The surface we are covering today belongs to a colicin D immunity protein domain-containing protein, and the sequence here may be just one domain of it. The site is mostly helical, with a short loop at one edge, and it mixes acidic side chains with exposed hydrophobic ones. Our binder is an antibody Fv. Every structure and outcome that follows is computed, with nothing measured at the bench.

Here is the target: MFEKIMNYIKEFLEDTPKDIYEFSIILEDALVDDYDEMHNEQPKATEILADETPDICASAEPGMKPDEIEDFKRKLKIEYDKAMKAVV

And here is the starting antibody: VH: QVQLVQSGAEVKKPGSSVKVSCKASGYRFKYKSISWVRQAPGQGLEYLGIIFPKDGDTNYNEKFKGRVTITADKSTSTAYMELSSLRSEDTAVYYCARGQSSSPVRGLGFDVWGQGTMVTVSS VL: DVVMTQSPLSLPVTLGQPASISCRSSQSVVNSNGVTYLYWFQQRPGQSPRRLIYKSLNPDSGVPDRFSGSGSGTDFTLKISRVEAEDVGVYYCMQSLTSPPTFGQGTKLEIK

This is the structural model for those sequences.
């Protein structure tokens, strides 16, 4: 589960769709509903990822402007990179 | 699996208060809102209010503001709804329902519901 | 408060036939961001409500394909393409754009 979610984030950062709202819902829900499975696999990395990322996702709306999308991606990349450093 | 389990049925006298619990399991409690909705016998659904467990923020239906208090205990993953100054028209099944996000801007969803708690107000 | 008006309030249907439930709001339930805050719930006899459709058009996971939502602005429809015995219950629409969230009065679907 953890690797699947990290790959989902990575693919989004590399090839971002025009509308990020659906991505933000799916990622937020996964970090809330699949947390226990992810934490069993990667305890520290999951704690780091799931701390700020749900709030980042919750800020997204349909039809965000390009600069708003870039701000979203920048915040998400910070959390992604922090989580990757804690992978064991 | 995601579950909301409510406390048992209650019989109350007019003028008293009732406190219903809603215990969540299968997800990270603080990241989803909990709302309370009631249904009088043979009637439709009526929204009471919402809590966001992460910061404890609440919003109440104005109709019940002053009589309803919603709280959450993150350590036990439990939300509570207290309704005071009970009247016979408060006789209903009270439901908790899970919202979509820890953020008020994302809106309500009510994707998971508790089993309901019957509250009967009679003298 | 936004008034949600359902029609019909009672809907007897023959097994295998289509059913259609209308929901009208007293004001628009579409946000300026384009999101429609309209939901459909099913309440089977003796059970809690179950969400069927979120944000007007989107079936929840595990909802049979025979259920679909449509509509815009103030007029919305829940359709069941082929009614089955398990579909007996009361159906509610709800808006959540304007606080407080409000429900329609319900439509009781029965097998005749």
């Amino acid at each position: 589960m953890f690797e699947k979610i990290m790959n989902y984030i990575k693919e989004f950062l590399e090839d971002t769709p025009k509308d990020i709202y659906e991505f933000s819902i799916i990622l937020e829900d996964a970090l809330v509903d699949d947390y226990d499975e992810m934490h069993n696999e990667q305890p520290k990395a999951t704690e780091i990822l799931a701390d700020e990322t749900p709030d980042i996702c919750a800020s997204a709306e349909p039809g965000m402007k390009p600069d708003e999308i870039e701000d979203f991606k920048r915040k998400l990349k910070i959390e992604y990179d922090k989580a990757m450093k804690a992978v064991v | 699996q995601v579950q909301l389990v409510q406390s048992g049925a209650e019989v109350k006298k007019p003028g008293s208060s009732v406190k219903v619990s809603c215990k969540a399991s299968g997800y990270r409690f603080k990241y989803k809102s909990i709302s309370w909705v009631r249904q009088a016998p043979g009637q439709g659904l009526e929204y009471l209010g919402i809590i966001f467990p992460k910061d404890g923020d609440t919003n109440y239906n104005e109709k019940f503001k002053g009589r309803v208090t919603i709280t959450a205990d993150k350590s036990t993953s439990t939300a509570y709804m207290e309704l005071s100054s009970l009247r016979s028209e408060d006789t209903a099944v009270y439901y908790c329902a899970r919202g979509q996000s820890s953020s008020p801007v994302r809106g309500l969803g009510f994707d998971v519901w508790g089993q309901g708690t019957m509250v009967t107000v009679s003298s | 408060d936004v008034v949600m008006t359902q029609s019909p309030l009672s809907l007897p249907v023959t097994l295998g036939q289509p059913a259609s439930i209308s929901c009208r709001s007293s004001q628009s339930v579409v946000n300026s961001n384009g999101v429609t805050y309209l939901y459909w719930f099913q309440q089977r006899p003796g059970q809690s409500p179950r969400r069927l459709i979120y944000k007007s058009l989107n079936p929840d996971s595990g909802v049979p394909d025979r259920f679909s939502g449509s509509g815009s602005g103030t007029d919305f429809t829940l359709k069941i393409s082929r009614v089955e015995a398990e579909d007996v219950g009361v159906y509610y629409c709800m808006q959540s754009l304007t606080s407080p969230p409000t429900f329609g009065q319900g439509t009781k679907l029965e097998i005749k």

Numbering runs sequentially along each chain, not by an antibody scheme. Each variant is built on, and compared with, the best design so far, which I call the parent sequence.

We begin with heavy-chain S101L in CDR-H3, where the serine hydrogen-bonds to target Glu28. The predicted binding outlook is strongly negative. The variant has no reliably placed complex, so we cannot read its contacts. Leucine has no hydroxyl to offer, and probably puts unwelcome nonpolar bulk beside a carboxylate.

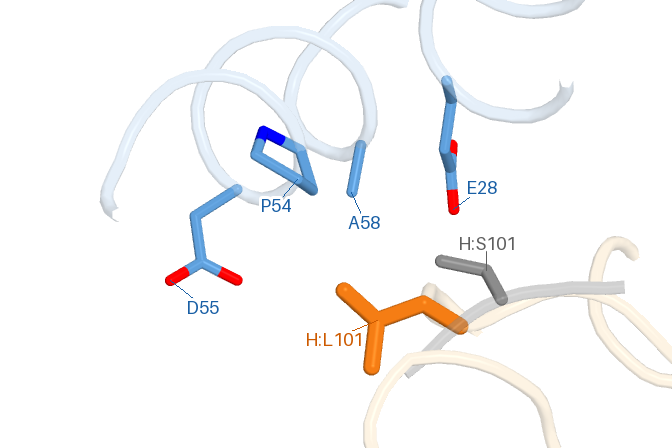
Heavy-chain S101L is shown with the old side chain in gray, the new one in orange, and target Glu28, Pro54, Asp55 and Ala58 in blue. These views use one predicted model apiece and draw its polar contacts as dashes; only those that persist from model to model count as bonds in the text.

Next we pair heavy-chain R106L with light-chain K55M. The arginine, in CDR-H3, forms a salt bridge with target Glu28, hydrogen-bonds to target Ser24 and the Cys57 backbone, and lies against Ser24 and Ile25. The lysine, in CDR-L2, hydrogen-bonds to target Tyr21. With both mutations, predicted binding comes out far weaker than for the parent sequence. No dependable pose emerges. Neither replacement can supply those polar bonds, so either could be responsible.

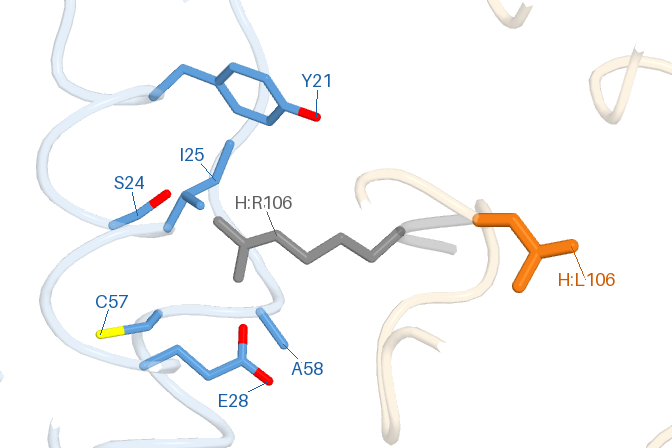
Heavy-chain R106L is overlaid on the parent's pose, near target Ser24, Ile25, Glu28 and Cys57.

Now take heavy-chain S102E and D111S, both in CDR-H3. The serine only grazes target Glu28, and the aspartate makes no consistent contact. Modelling the pair suggests poorer binding. The placement is uncertain, but the new glutamate may be repelled by this acidic surface, or the aspartate may have supported the loop.

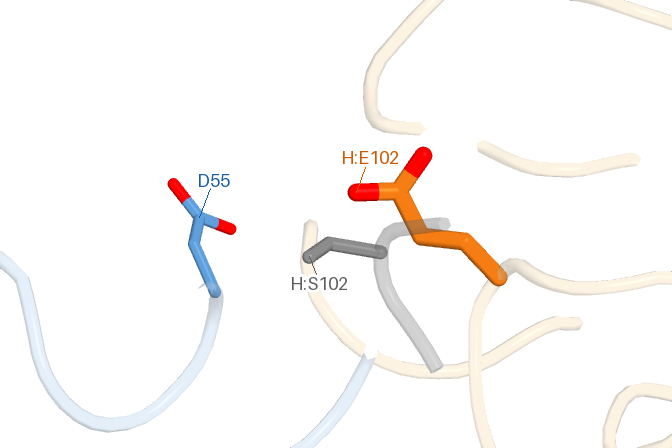
Heavy-chain S102E appears beside target Asp55.

What about heavy-chain R106K alone? It keeps the positive charge that pairs with target Glu28. With this mutation, predicted affinity falls sharply. There is no trustworthy pose to inspect, but charge alone seems insufficient: arginine's flat guanidinium group can bridge several partners in a way that lysine's compact amine cannot easily copy.

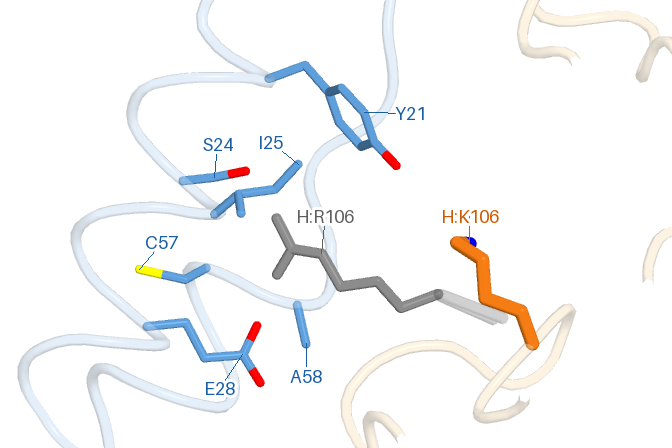
Heavy-chain R106K is superimposed on the parent's pose, among target Ser24, Glu28 and Cys57.

Over in CDR-H1, heavy-chain Y31F removes the hydroxyl from a ring resting on target Val32 and Pro54. Here the antibody ends up binding better in the prediction, and this becomes the parent sequence. Phenylalanine keeps both contacts, and heavy-chain Ser103 gains packing against target Ala58. A plain ring plausibly suits this nonpolar patch because there is no hydroxyl to strip of water.

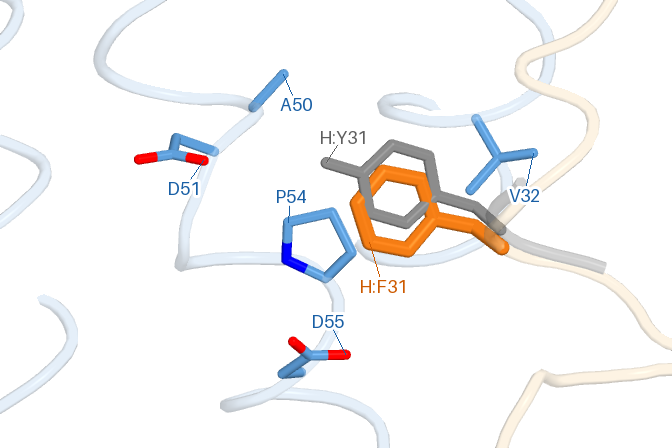
Heavy-chain Y31F faces target Val32, Asp51 and Pro54.

We now combine heavy-chain R106K, at the arginine linking target Ser24, Glu28 and Cys57, with light-chain N33Y, at a CDR-L1 asparagine touching target Pro62. The computed outlook for binding is negative. Lysine keeps the hydrogen bonds to target Ser24 and Cys57 and contacts Tyr21 and Ile25, but loses the Glu28 salt bridge and the Ala58 packing. The tyrosine covers target Pro62 and Gly63. The missing salt bridge is the likelier cost.

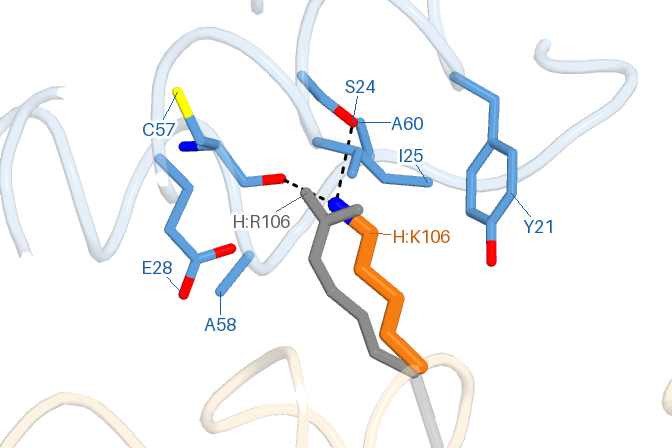
Heavy-chain R106K sits among target Tyr21, Ser24, Ile25, Glu28 and Cys57.

Consider heavy-chain F31M with R106Y, replacing the ring on target Val32 and Pro54 and the arginine on target Glu28. Binding comes out much weaker than the parent's in the model. No convincing arrangement is found. A flexible methionine may cover the patch less well, and tyrosine cannot form the salt bridge, but we cannot separate the two effects.

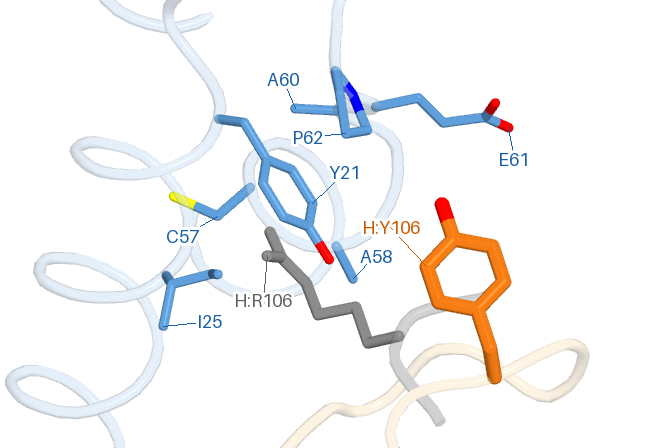
Heavy-chain R106Y is placed on the parent's pose, near target Tyr21, Ile25, Cys57 and Ala58.

Heavy-chain G26H changes a CDR-H1 glycine that just brushes target Asp33, and comes with heavy-chain R106L at the partner of target Glu28. The calculation suggests far poorer binding. The complex is left unresolved. Losing the arginine's polar bonds could explain that, leaving the histidine's own effect unknown.

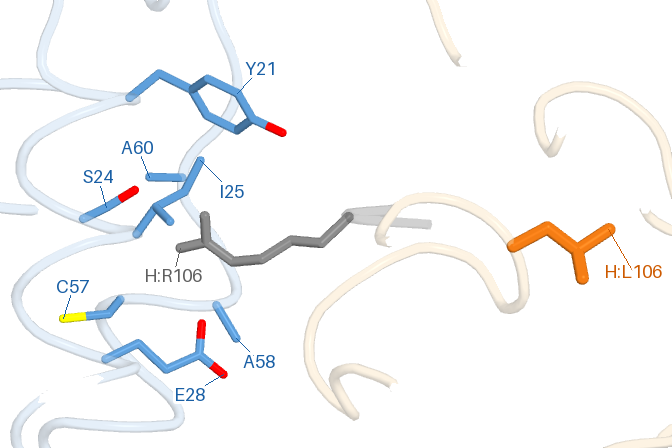
Heavy-chain R106L is drawn on the parent's pose with target Ser24, Glu28, Cys57 and Ala58.

Now heavy-chain R106K, at that same salt bridge, is joined by light-chain V35L, where the CDR-L1 valine leans on target Pro62. Expected affinity drops steeply. Leucine reaches target Tyr21 as well as Pro62, but the lysine merely rests against Tyr21, with none of the arginine's polar bonds. Heavy-chain Ser103 also loses its hydrogen bond to the target Ala58 backbone. The loosened CDR-H3 probably outweighs any added packing.

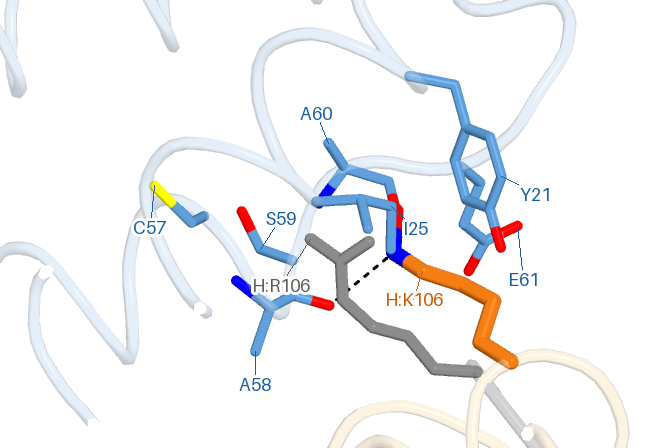
Heavy-chain R106K is seen with target Tyr21, Ile25, Cys57 and Ala58.

Heavy-chain Y27G and S103G remove two side chains. The CDR-H1 tyrosine lies across target Val32 and Asp33, while the CDR-H3 serine touches target Ala58 and bonds to its backbone. This antibody is predicted to end up binding much worse. Its position on the target is unclear. Lost aromatic packing, more flexible loops, or both could be the cause.

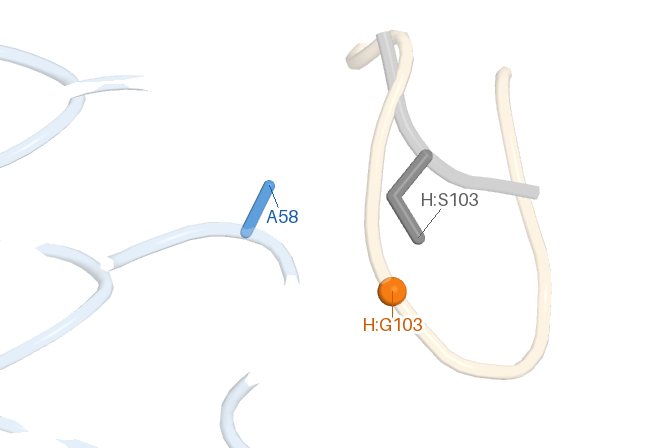
Heavy-chain S103G is overlaid on the parent's pose beside target Ala58.

Here is heavy-chain R106Y by itself, putting a ring where arginine bonds to target Ser24, Glu28 and Cys57. The modelled binding outlook is very unfavorable. Without a credible pose we can only infer that one neutral hydroxyl cannot replace a charged group with several hydrogen-bond donors.

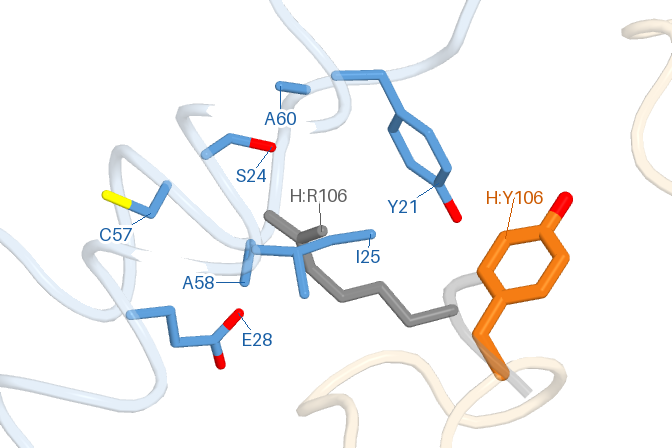
Heavy-chain R106Y is superimposed on the parent's pose, facing target Ser24, Glu28 and Cys57.

Then come heavy-chain K32L and S103D. The CDR-H1 lysine forms a salt bridge with target Asp29 and touches Val32, and the serine bonds to the target Ala58 backbone. Computed binding comes out far below the parent's. We get no reliable geometry, but both mutations make the antibody more negative, which probably suits this acidic site badly.

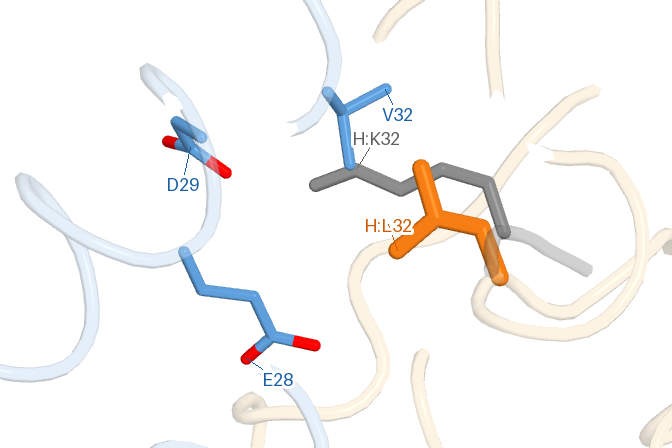
Heavy-chain K32L is shown near target Glu28, Asp29 and Val32.

Let us put light-chain N33Y and V35L together, changing two residues that contact target Pro62. The model suggests better binding, and we carry both forward. Tyrosine hydrogen-bonds to target Glu61 and lies against Glu61 and Pro62, while leucine spans target Tyr21 and Pro62. The larger side chains seem to cover this edge more fully, although packing is lost between heavy-chain Ser103 and target Ala58, and between heavy-chain Arg106 and target Ser24. Their earlier setbacks therefore probably came from the accompanying heavy-chain R106K.

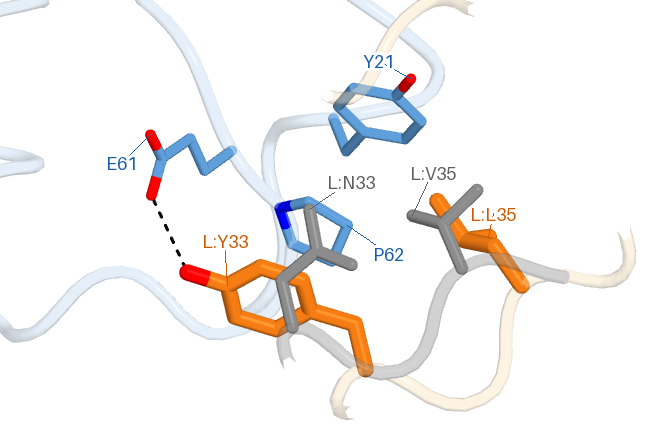
Light-chain N33Y and V35L appear with target Tyr21, Glu61 and Pro62.

In CDR-H2, heavy-chain D55Y replaces an aspartate with no lasting target contact. With this mutation, predicted affinity falls. The tyrosine finds no steady partner either, so the contacts do not explain the result.

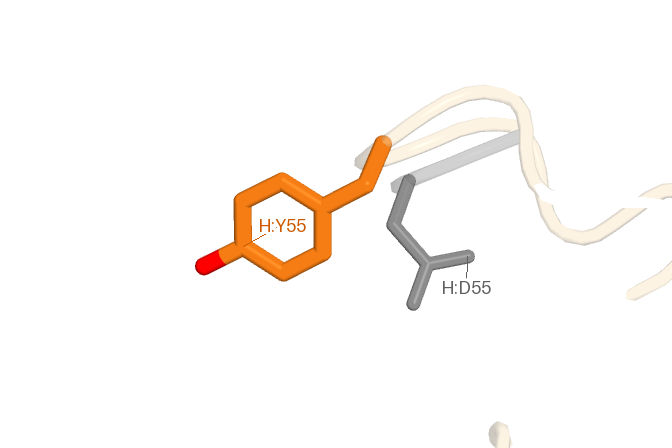
Heavy-chain D55Y is shown with no target residue close enough to draw.

Back in CDR-H3, we try heavy-chain S103G with V105S. The serine bonds to the target Ala58 backbone. The valine makes a backbone hydrogen bond to target Tyr21 and contacts Tyr21, Glu61 and Pro62. The antibody ends up with better predicted binding, so both mutations enter the parent sequence. Glycine only skims target Ala58, the new serine keeps just the Tyr21 interactions, and heavy-chain Pro104 now settles against target Glu61. Smaller residues may let the loop seat more comfortably, though neither mutation can take the credit alone.

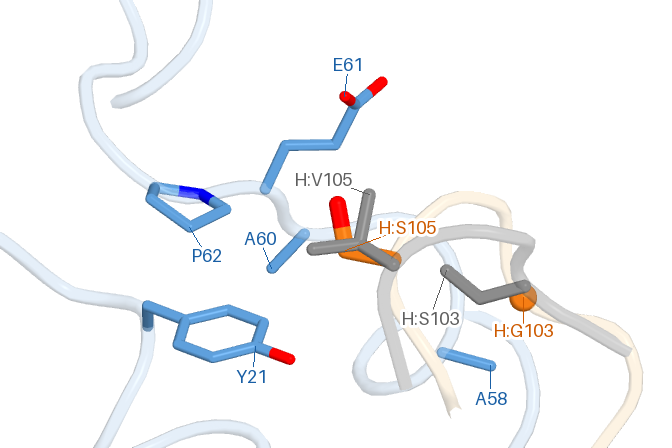
Heavy-chain V105S and S103G are drawn with target Tyr21, Ala58, Glu61 and Pro62.

Heavy-chain Y27W and R28Y change neighbors in CDR-H1. The tyrosine covers target Val32 and Asp33. The arginine lies against target Val32 and Tyr35, shares a backbone-to-backbone hydrogen bond with Val32, and bonds to the Ala50 backbone. The predicted outlook for binding is unfavorable. Tryptophan contacts only target Val32, while the new tyrosine keeps most of the arginine's contacts but trades the Ala50 hydrogen bond for packing. Either loss might account for the decline.

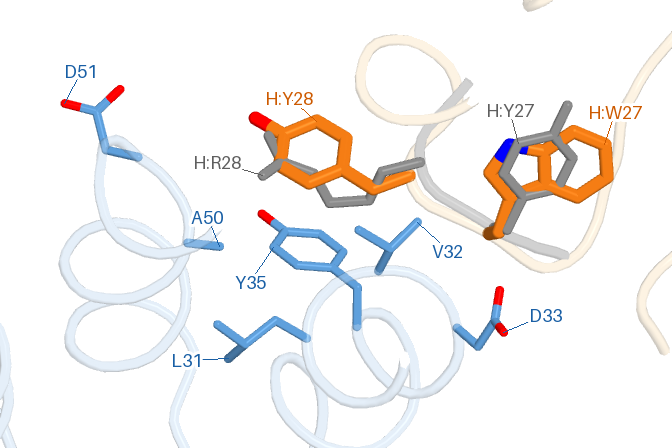
Heavy-chain R28Y and Y27W face target Val32, Asp33, Tyr35 and Ala50.

Suppose we shorten that arginine on target Val32, Tyr35 and Ala50 with heavy-chain R28S, and add heavy-chain F31L at the ring on target Val32 and Pro54. Modelled binding comes out much weaker than for the parent sequence. No clear pose results. Both replacements are smaller, and may leave the patch around target Val32 poorly covered.

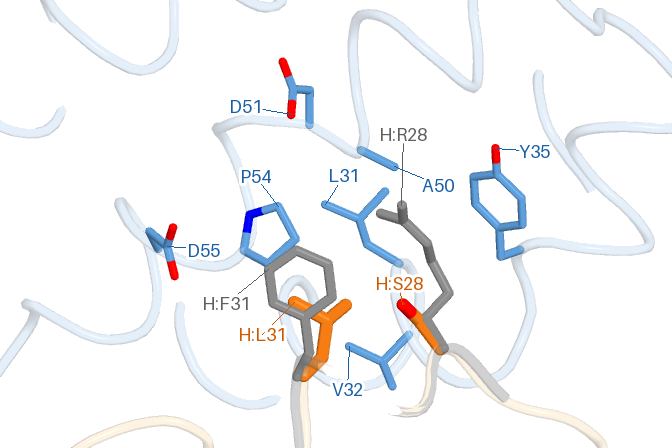
Heavy-chain F31L and R28S are laid onto the parent's pose, near target Val32, Tyr35, Ala50 and Pro54.

Heavy-chain F31L, again replacing the ring on target Val32 and Pro54, is also paired with heavy-chain S105K, at the serine against target Tyr21. The prediction suggests far poorer binding. The placement is too uncertain to read, but leucine may lack the ring's broad face, and lysine may crowd CDR-H3.

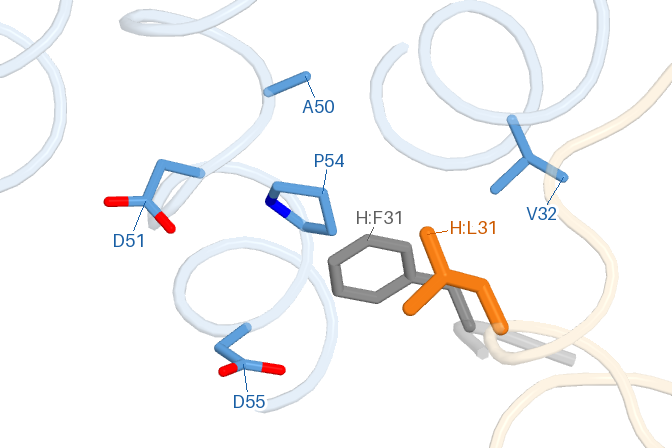
Heavy-chain F31L is shown beside target Val32, Asp51 and Pro54.

That leaves our best design, carrying heavy-chain Y31F, S103G and V105S and light-chain N33Y and V35L. It is predicted to bind far better than the start, with a confidently modelled interface.

Here is its sequence: VH: QVQLVQSGAEVKKPGSSVKVSCKASGYRFKFKSISWVRQAPGQGLEYLGIIFPKDGDTNYNEKFKGRVTITADKSTSTAYMELSSLRSEDTAVYYCARGQSSGPSRGLGFDVWGQGTMVTVSS VL: DVVMTQSPLSLPVTLGQPASISCRSSQSVVNSYGLTYLYWFQQRPGQSPRRLIYKSLNPDSGVPDRFSGSGSGTDFTLKISRVEAEDVGVYYCMQSLTSPPTFGQGTKLEIK

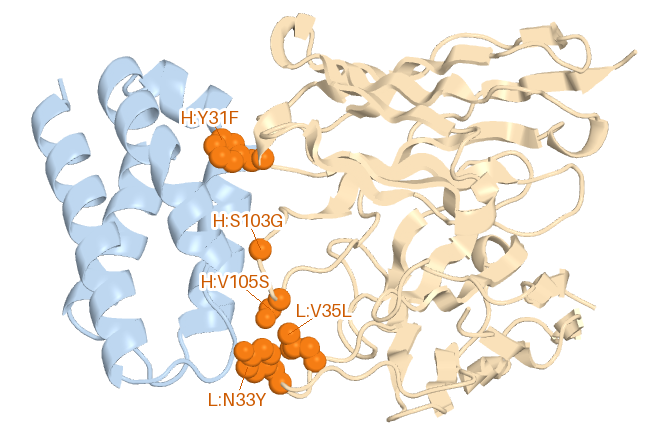
The whole final complex shows the target in pale blue and the antibody in pale orange, with side chains that differ from the start as orange spheres.

So what does this target want? Most clearly, the predictions favor heavy-chain Arg106, which in the final model pairs with target Glu28 and hydrogen-bonds to Ser24 and the backbones of Cys57 and Ala60. Every variant replacing it fares worse, even with lysine. They also favor a small hydrogen-bonding residue, heavy-chain Ser101, at that same glutamate. Heavy-chain Lys32, Lys54 and Arg98 meet target Asp29, Asp55 and Asp33 respectively, though the last two pairings go untested.

Around target Val32, the predictions favor the rings of heavy-chain Tyr27 and Phe31 alongside heavy-chain Arg28, with only the phenylalanine's benefit shown in isolation. Around target Tyr21, Glu61 and Pro62, they favor the larger light-chain pair Tyr33 and Leu35, together with the small heavy-chain pair Gly103 and Ser105.

What they discourage is trading the partners of target Glu28 for hydrophobic residues and, judging from paired mutations, shrinking the CDR-H1 side chains or adding acids at the tip of CDR-H3. And as heavy-chain Asp55 reminds us, a residue with no steady target contact is not necessarily free to change.